# Fitting an antibody to an acidic and hydrophobic site on a VOC family protein

The target, a VOC family protein from Actinomycetota, presents a chemically mixed surface. Carboxylates lie near methionines, aromatic rings and a hydrophobic loop tip, so a binder has to cover nonpolar surface without stranding polar groups. The binder here is an antibody Fv. All structures and changes in binding described below come from computation, and none has been measured.

Target sequence: MTQTATPNPVTWFEIHSADPDRTKAFYGSVFGWTFDDSMPGYSMIDLGDGAPIGGGIAHNDNQYPNDAVFLVQVPDVAAALAAVTEHGGSVVAEQQQTPIGLTFGYAANPDGSVFGVWCPPAE

Starting design: VH: EVQLQQSGAEVVRSGASVKLSCTASGFKIKNFDIHWVKQRPEKGLEWIGWIETDGDSYYVPKFQGKATMTADTSSNTAYLQLSSLTSEDTAVYYCNAIADAPDHYADYWGQGTLVTVSA VL: DIVMTQSQKFMSTSVGDRVSITCKASQNVGNLLAWYQQKPGQSPKLMIYSASTRYTGVPDRFTGSGSGTDFTLTISNMQSEDLADYFCQQFNSYPWTFGAGTKLELK

Predicted complex (target, then binder):
């Protein structure tokens, strides 16, 4: 008999783009997405109230390829990145944080597929 | 153009209540936490707390019962209500909209609202 | 509550000078510290966050440094438009407290 732990959920996605304006025009035309561009370098995607997941489009600024990644919500980003390395993945970006304490990082699985991990600010 | 426009100055009697507004243009408040900050010359800046449009909030303990924050996505407006006013409540009150995302941050301030409490 | 201490209330300076403003936290705040500039009649403006990262549009003459409990905002080649009050704020623990401020004045 196996016990299951509560899995860390995917709660965000990001599209990394060298040309965010063209990327927004594409998703706007194809899927009707609209955007809030008030955050410098980042477009919040308006998927309507009740969408199961939110996301953004970020200028890749030579840090990431053009890709679309999911982000797993974790209680400790540094610990999650260490666990990625322990299990045969690699760290793409070490834990960083925003001014109010949101933490994030990016990793790759053993096949090289990039994903993110993040944690909202402590309460 | 991103802007937080706050309601005009208030002169109110001791013991009364006042409700201040902070209306966003150029962005949707549903994507931001709305913070409120009190400023008095002799006491400096005091953080009151924050509210999200889903109702989640935090209040600094000294402001619990004094301050009530609400937000209305349909009008893109956040509110601060101050109750049981005393002279200690005479101050400028700022709204401060903060949004963050992985590797990204936005910080916007309203122009402030002066509240003056008279006897 | 974490107390943020800015020991200098006023600092006299001249255009072109290098100015350093300090902020001390009563407890370790890691790098969760911001610096704000405020001019008379205006709201605060974010200058530095995460102790050393410049906010969008902030000139590179503004440099933040330090971690833990001791933090410094340095203005190299001071300009007349830099005359203002400067406040630190910590984001490590609620309540997110401010320092009392340091006012830069002309000599």
């Amino acid at each position: 008999m196996t016990q299951t732990a509560t899995p860390n959920p995917v709660t965000w996605f990001e599209i990394h783009s060298a040309d965010p304006d063209r990327t927004k025009a594409f998703y706007g035309s194809v899927f009707g997405w609209t955007f809030d561009d008030s955050m410098p370098g980042y477009s919040m995607i308006d998927l309507g109230d009740g969408a199961p997941i939110g996301g953004g489009i970020a200028h890749n600024d030579n840090q990431y390829p053009n890709d679309a990644v999911f982000l797993v919500q974790v209680p400790d980003v540094a610990a999650a990145l260490a666990a990625v390395t322990e299990h045969g993945g690699s760290v793409v970006a070490e834990q960083q944080q925003t001014p109010i304490g949101l933490t994030f990082g990016y990793a790759a699985n053993p096949d090289g597929s990039v994903f993110g991990v993040w944690c909202p600010p402590a309460e | 153009e991103v802007q937080l426009q706050q309601s005009g100055a208030e002169v109110v009697r001791s013991g009364a209540s006042v409700k201040l507004s902070c209306t966003a243009s150029g962005f949707k408040i549903k994507n931001f936490d709305i913070h409120w900050v009190k400023q008095r010359p002799e006491k400096g800046l005091e953080w009151i707390g924050w509210i999200e449009t889903d109702g989640d909030s935090y209040y600094v303990p000294k402001f619990q019962g004094k301050a009530t924050m609400t937000a209305d996505t349909s009008s893109n407006t956040a509110y601060l209500q101050l109750s049981s006013l005393t002279s200690e409540d005479t101050a400028v009150y700022y709204c401060n909209a903060i949004a963050d995302a992985p590797d990204h941050y936005a910080d916007y301030w309203g122009q402030g609202t002066l509240v003056t409490v008279s006897a | 509550d974490i107390v943020m201490t800015q020991s200098q209330k006023f600092m006299s300076t001249s255009v072109g000078d290098r100015v350093s403003i300090t902020c001390k936290a009563s407890q370790n705040v890691g790098n969760l510290l911001a610096w704000y500039q405020q001019k008379p009649g205006q709201s605060p403006k974010l200058m530095i966050y995460s102790a050393s990262t410049r906010y969008t549009g902030v000139p590179d003459r503004f440099t933040g440094s330090g971690s833990g409990t001791d933090f410094t905002l340095t203005i190299s080649n001071m300009q007349s438009e830099d005359l203002a009050d400067y406040f630190c704020q910590q984001f490590n623990s609620y309540p997110w407290t401010f320092g009392a401020g340091t006012k830069l004045e002309l000599k």

Residues are numbered sequentially along each chain, not by an antibody convention. At the start, heavy-chain CDR-H1 faces target D36, S38, M44 and D46. CDR-H3 spans target M39, Y42, F104 and the T98–L102 segment, whose P99 and I100 also meet the light chain. Each mutant is made from, and compared with, the best design so far, called the working design.

## 1. Heavy-chain D103Y

This CDR-H3 substitution is predicted to be beneficial. The aspartate contacts only target F104, whereas tyrosine lies against F104, Y106 and Q96 and hydrogen-bonds to Q96. Neighboring heavy-chain P102 trades target L71 for Y106, and light-chain T56 reaches target P40. A large neutral ring probably suits this aromatic patch better than a short carboxylate. The mutant becomes the working design.

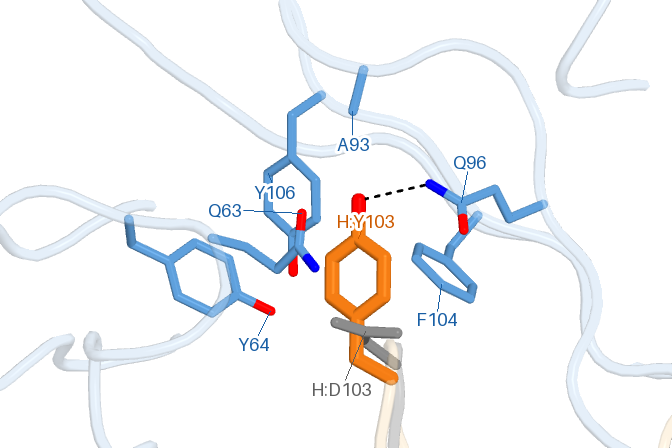
Heavy-chain D103Y near target Q96, F104 and Y106, with the old side chain gray, the new one orange and target residues blue. Dashes in these pictures mark polar contacts in a single prediction; only those that persist from model to model count as bonds in the text.

## 2. Heavy-chain F27N/Y103I with light-chain S50F

The combination is predicted to be strongly deleterious and is dropped. It yields no reliable binding arrangement, so its contacts are unknown. It removes the heavy-chain rings that meet target S38 and the F104/Y106 patch, and adds bulk in CDR-L2 beside target Q97–P99. Any of these changes could be responsible.

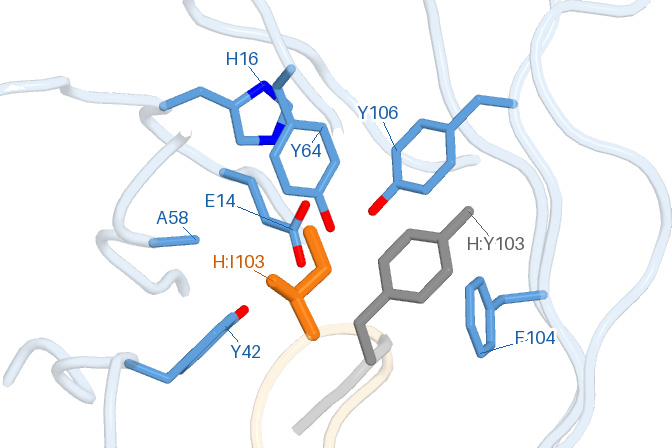
Heavy-chain Y103I, with the mutant laid onto the earlier design's pose, near target Y42, Y64, F104 and Y106.

## 3. Heavy-chain Y103K

Lysine here is predicted to be deleterious. It keeps contact with target F104 and hydrogen-bonds to Y64, but gives up Q96 and Y106. Neither charged residue seen at this position matches tyrosine, which suggests that the patch rewards broad ring contact. Tyrosine stays.

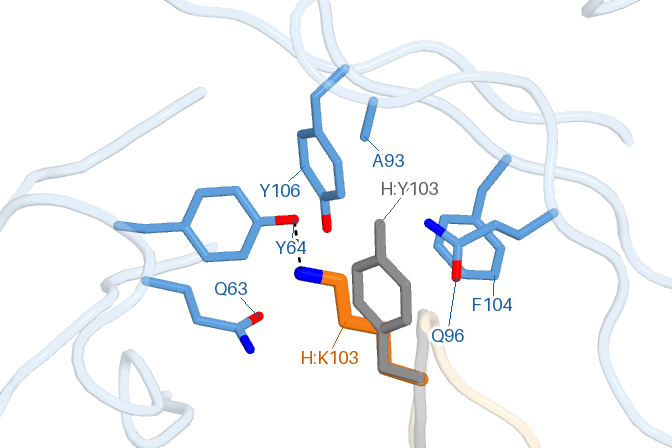
Heavy-chain Y103K among target Y64, Q96, F104 and Y106.

## 4. Heavy-chain A106P

The prediction for this CDR-H3 substitution is deleterious, and alanine is retained. Proline still touches target M39, but the pose shifts. Heavy-chain A101 and P102 reach target W12 and Y103 reaches Y42, while heavy-chain D100 loses its hydrogen bond to target T98 and its packing with T98 and L102. Proline's constrained backbone may reposition the loop at a cost the new contacts do not repay.

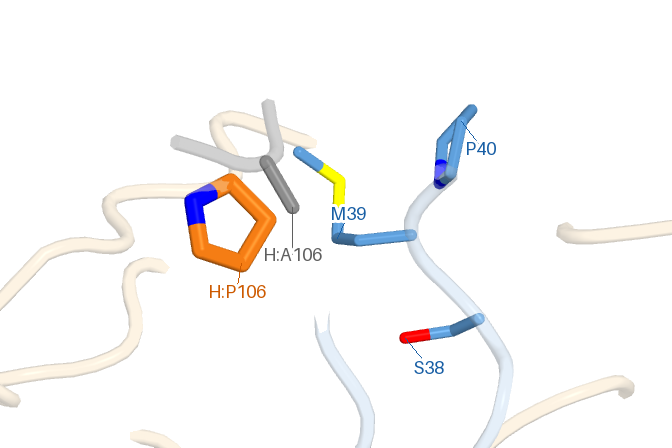
Heavy-chain A106P beside target S38, M39 and P40.

## 5. Heavy-chain G26Q

G26Q is predicted to be neutral and is not kept. The glycine, at the edge of CDR-H1, only grazes target D36 and S38, and glutamine grazes S38 alone. The added amide finds no steady partner.

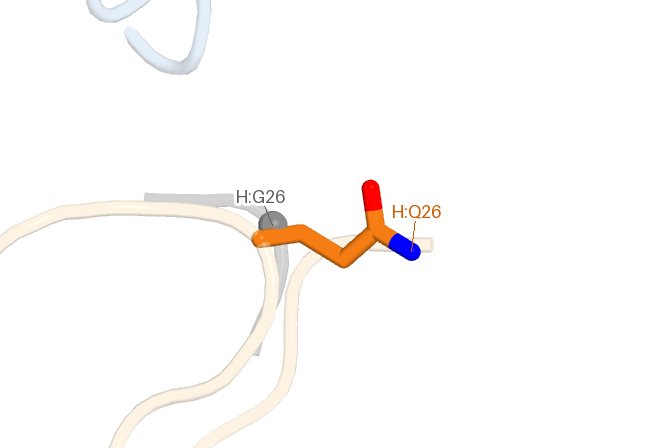
Heavy-chain G26Q, with no target residue close enough to be drawn.

## 6. Heavy-chain K30S

A strongly deleterious effect is predicted for this CDR-H1 substitution. In the working design, the lysine forms salt bridges with target D46 and D49; serine, short and uncharged, makes no lasting contact. Heavy-chain A101 also loses target M39, and P102 loses Y106. A new hydrogen bond from light-chain N31 to target Q97 does not compensate. The lost charge pairing is the likeliest cause, and lysine stays.

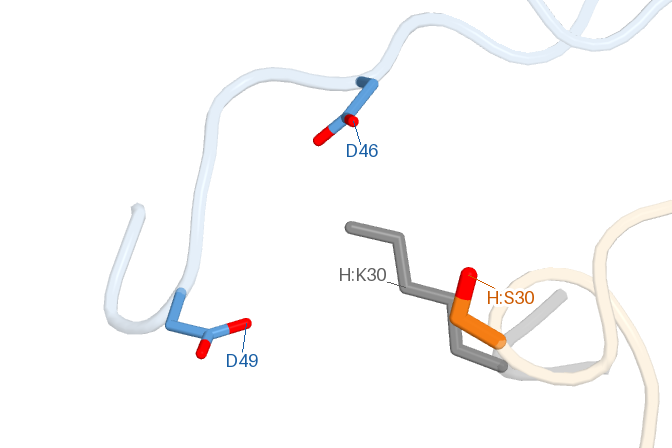
Heavy-chain K30S opposite target D46 and D49.

## 7. Heavy-chain F32Y

Adding a hydroxyl to this CDR-H1 ring is predicted to be beneficial. The phenylalanine now only skims target D36 and S38, whereas tyrosine hydrogen-bonds to S38. The gain plausibly comes from giving a polar target residue a partner while preserving the ring's shape. Y32 joins Y103 in the working design.

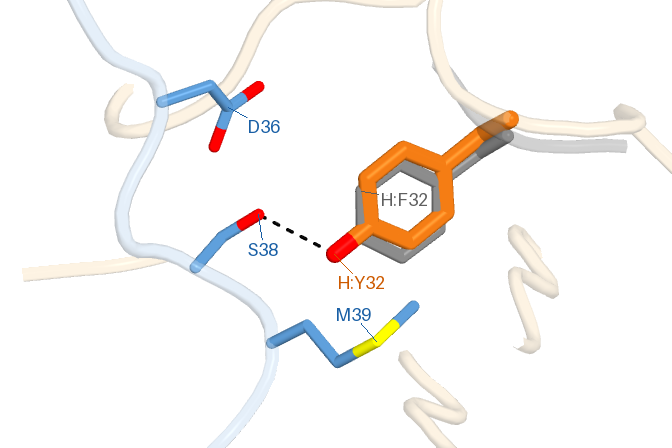
Heavy-chain F32Y near target D36, S38 and M39.

## 8. Light-chain F91L

This CDR-L3 substitution is neutral in the prediction, and phenylalanine is kept. Its ring rests against target I100, while the smaller leucine only brushes P99 and I100. Heavy-chain Y103 also loses its hydrogen bond to target Q96. Neither that bond nor the close ring contact appears essential.

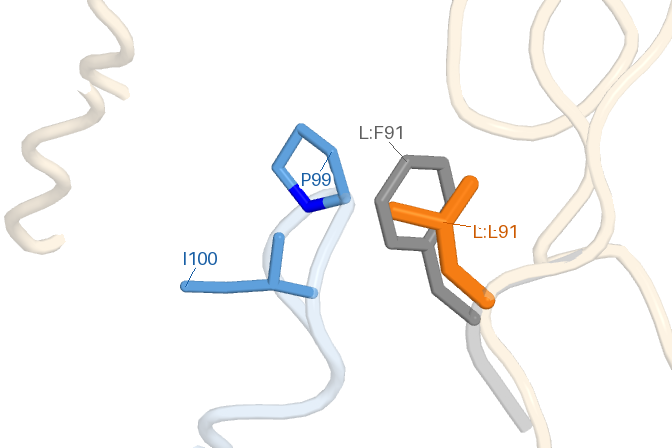
Light-chain F91L beside target P99 and I100.

## 9. Heavy-chain F27K/Y103I with light-chain N31T

Together these are predicted to be strongly deleterious, and none is carried forward. No dependable pose emerges. The substitutions replace the ring against target S38, the tyrosine on the aromatic patch and a CDR-L1 residue marginally touching target Q97. As in mutant 2, heavy-chain F27 becomes polar and Y103 becomes isoleucine, so their effects cannot be separated.

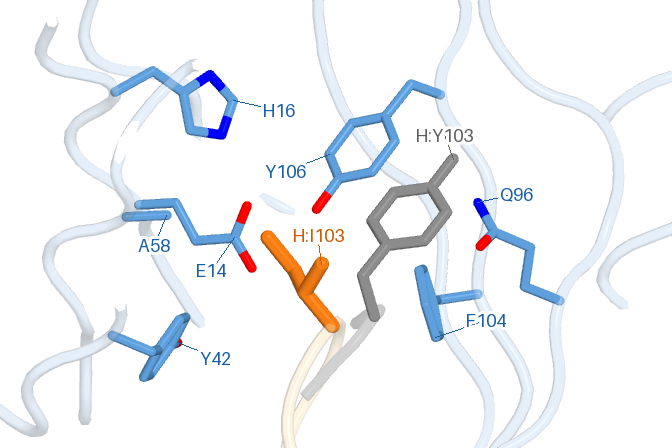
Heavy-chain Y103I near target Q96, F104 and Y106.

## 10. Heavy-chain F27L/I98M with light-chain Y55K

This set is predicted to be beneficial and enters the working design. Heavy-chain L27 meets target S38 more lightly than phenylalanine does, and M98, like isoleucine, only skims target I100. Light-chain position 55 has no steady contact before or after.

The gains appear at unchanged residues: heavy-chain K28 settles against target D36, and Y32 against S38 and M44. CDR-H1 may seat better with a smaller hydrophobic residue at 27, but no substitution can be credited individually.

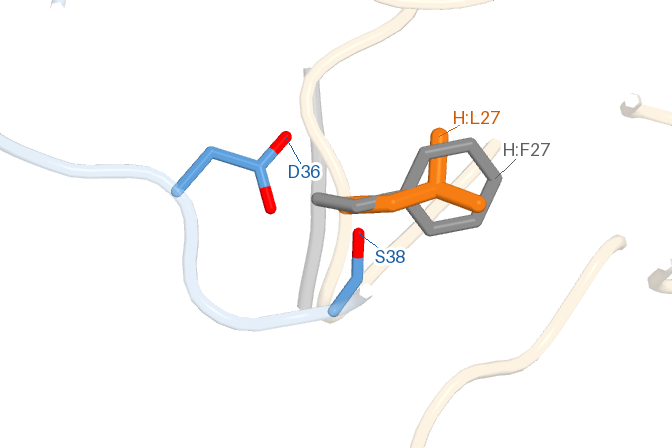
Heavy-chain F27L near target D36 and S38.

## 11. Light-chain Y94F

Removing this CDR-L3 hydroxyl is predicted to be deleterious, so tyrosine remains. It lies against the target's terminal E123, which phenylalanine scarcely reaches. Heavy-chain Y105 and light-chain F91 also lose target I100, and light-chain L32 loses G101, although heavy-chain M98 gains I100. The polar tip may suit the glutamate and help position the neighboring loops.

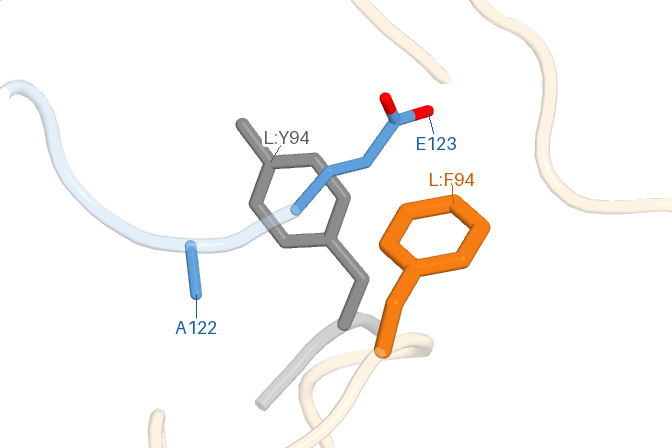
Light-chain Y94F beside target A122 and E123.

## 12. Light-chain G30N

The predicted effect is neutral. Neither glycine nor asparagine at this CDR-L1 position holds a contact with the target, and the working design is unchanged.

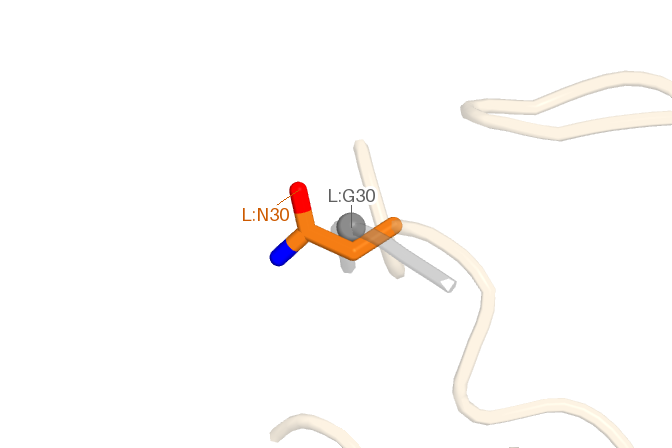
Light-chain G30N, with no target residue within drawing range.

## 13. Heavy-chain G26N/A99V/D100H

These substitutions are predicted to be strongly deleterious as a group and are discarded. Heavy-chain N26 remains peripheral, and V99 meets target M39 more fully than alanine does. D100 hydrogen-bonds to target T98 and fits against T98, I100 and L102; histidine loses all of this and touches P121 instead. Heavy-chain P102 picks up target W12, L71 and W118, while Y32 loses packing with S38 and M44, and A101 with Y42.

The loss of D100's contacts echoes mutant 4 and makes D100H a likely contributor, though the bulkier V99 could also displace the loop.

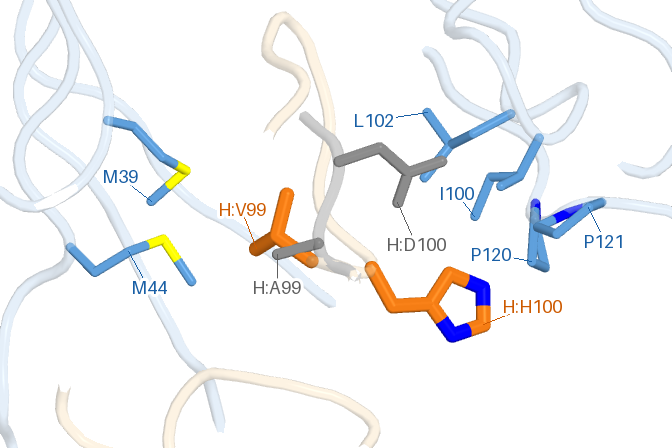
Heavy-chain D100H and A99V, with the old binder laid onto the new pose, near target M39, I100, L102 and P121.

## 14. Light-chain S50D

Aspartate at this CDR-L2 position is predicted to be deleterious, and serine stays. Both only graze target T98 and P99, with aspartate also nearing Q97. Target I100 gains contact with heavy-chain M98 and loses Y105. These small changes do not clearly explain the result, although a carboxylate with no positive partner may be unwelcome near an acidic target.

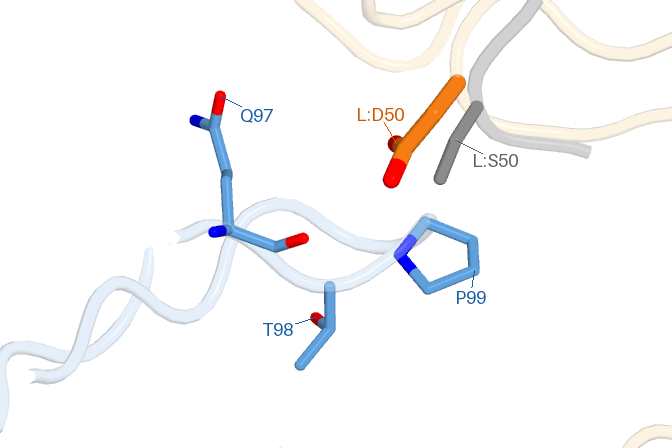
Light-chain S50D beside target Q97, T98 and P99.

## 15. Heavy-chain G26E

Glutamate, like glutamine before it, is predicted to be neutral and is not adopted. It touches target D36 and S38 as lightly as glycine does, apparently too far out for its charge to matter.

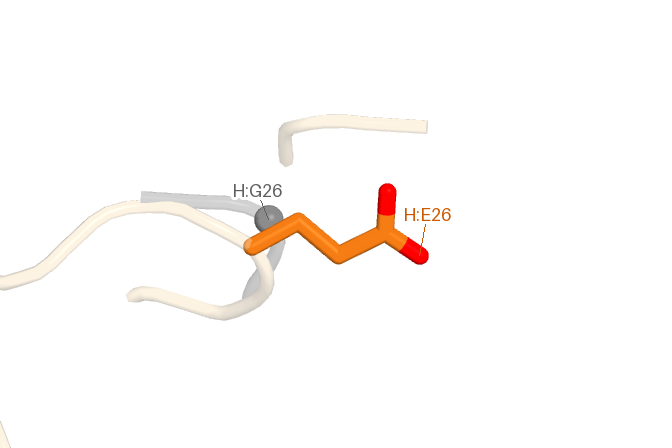
Heavy-chain G26E, with no target residue near enough to be shown.

## 16. Heavy-chain Y105W

Enlarging this CDR-H3 ring is predicted to be neutral. Tryptophan covers target P99 and I100 just as tyrosine does, and heavy-chain M98 gains contact with I100. Either ring seems sufficient for this hydrophobic tip, and tyrosine is kept.

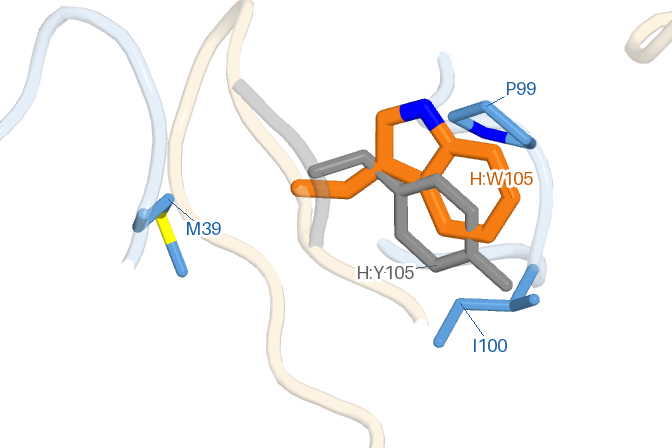
Heavy-chain Y105W near target M39, P99 and I100.

## The final design

The best design overall is mutant 10, carrying heavy-chain F27L/F32Y/I98M/D103Y and light-chain Y55K. It is predicted to bind far better than the start, and its interface is modelled with confidence.

Final design: VH: EVQLQQSGAEVVRSGASVKLSCTASGLKIKNYDIHWVKQRPEKGLEWIGWIETDGDSYYVPKFQGKATMTADTSSNTAYLQLSSLTSEDTAVYYCNAMADAPYHYADYWGQGTLVTVSA VL: DIVMTQSQKFMSTSVGDRVSITCKASQNVGNLLAWYQQKPGQSPKLMIYSASTRKTGVPDRFTGSGSGTDFTLTISNMQSEDLADYFCQQFNSYPWTFGAGTKLELK

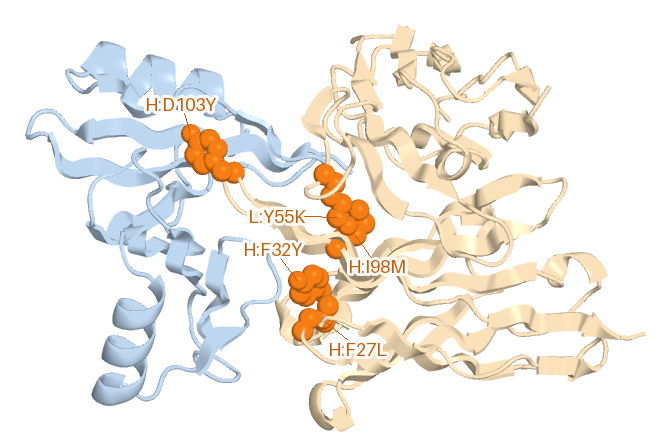
The whole final complex, with the target pale blue, the binder pale orange and side chains that differ from the start as orange spheres.

## What this target wants from a binder

The predictions favor positive charge opposite target D46 and D49, supplied by heavy-chain K30, with K28 also pairing with D46. Beside this, they favor a hydrogen-bonding ring at heavy-chain 32 for target S38.

In CDR-H3, they favor tyrosine at heavy-chain 103 over target F104 and Y106, and a loop shape that keeps heavy-chain D100 hydrogen-bonded to target T98. Target P99 and I100 take hydrophobic cover, with some latitude in size at heavy-chain 105 and light-chain 91. Light-chain 94 does better with its hydroxyl near target E123.

The predictions disfavor losing the lysine at heavy-chain 30, aspartate or lysine at heavy-chain 103, proline at heavy-chain 106 and aspartate at light-chain 50. Polar residues at heavy-chain 27, isoleucine at 103 and histidine at 100 are suspect, but appear only in combinations. The single substitutions at peripheral heavy-chain 26 and light-chain 30 offer no predicted gain.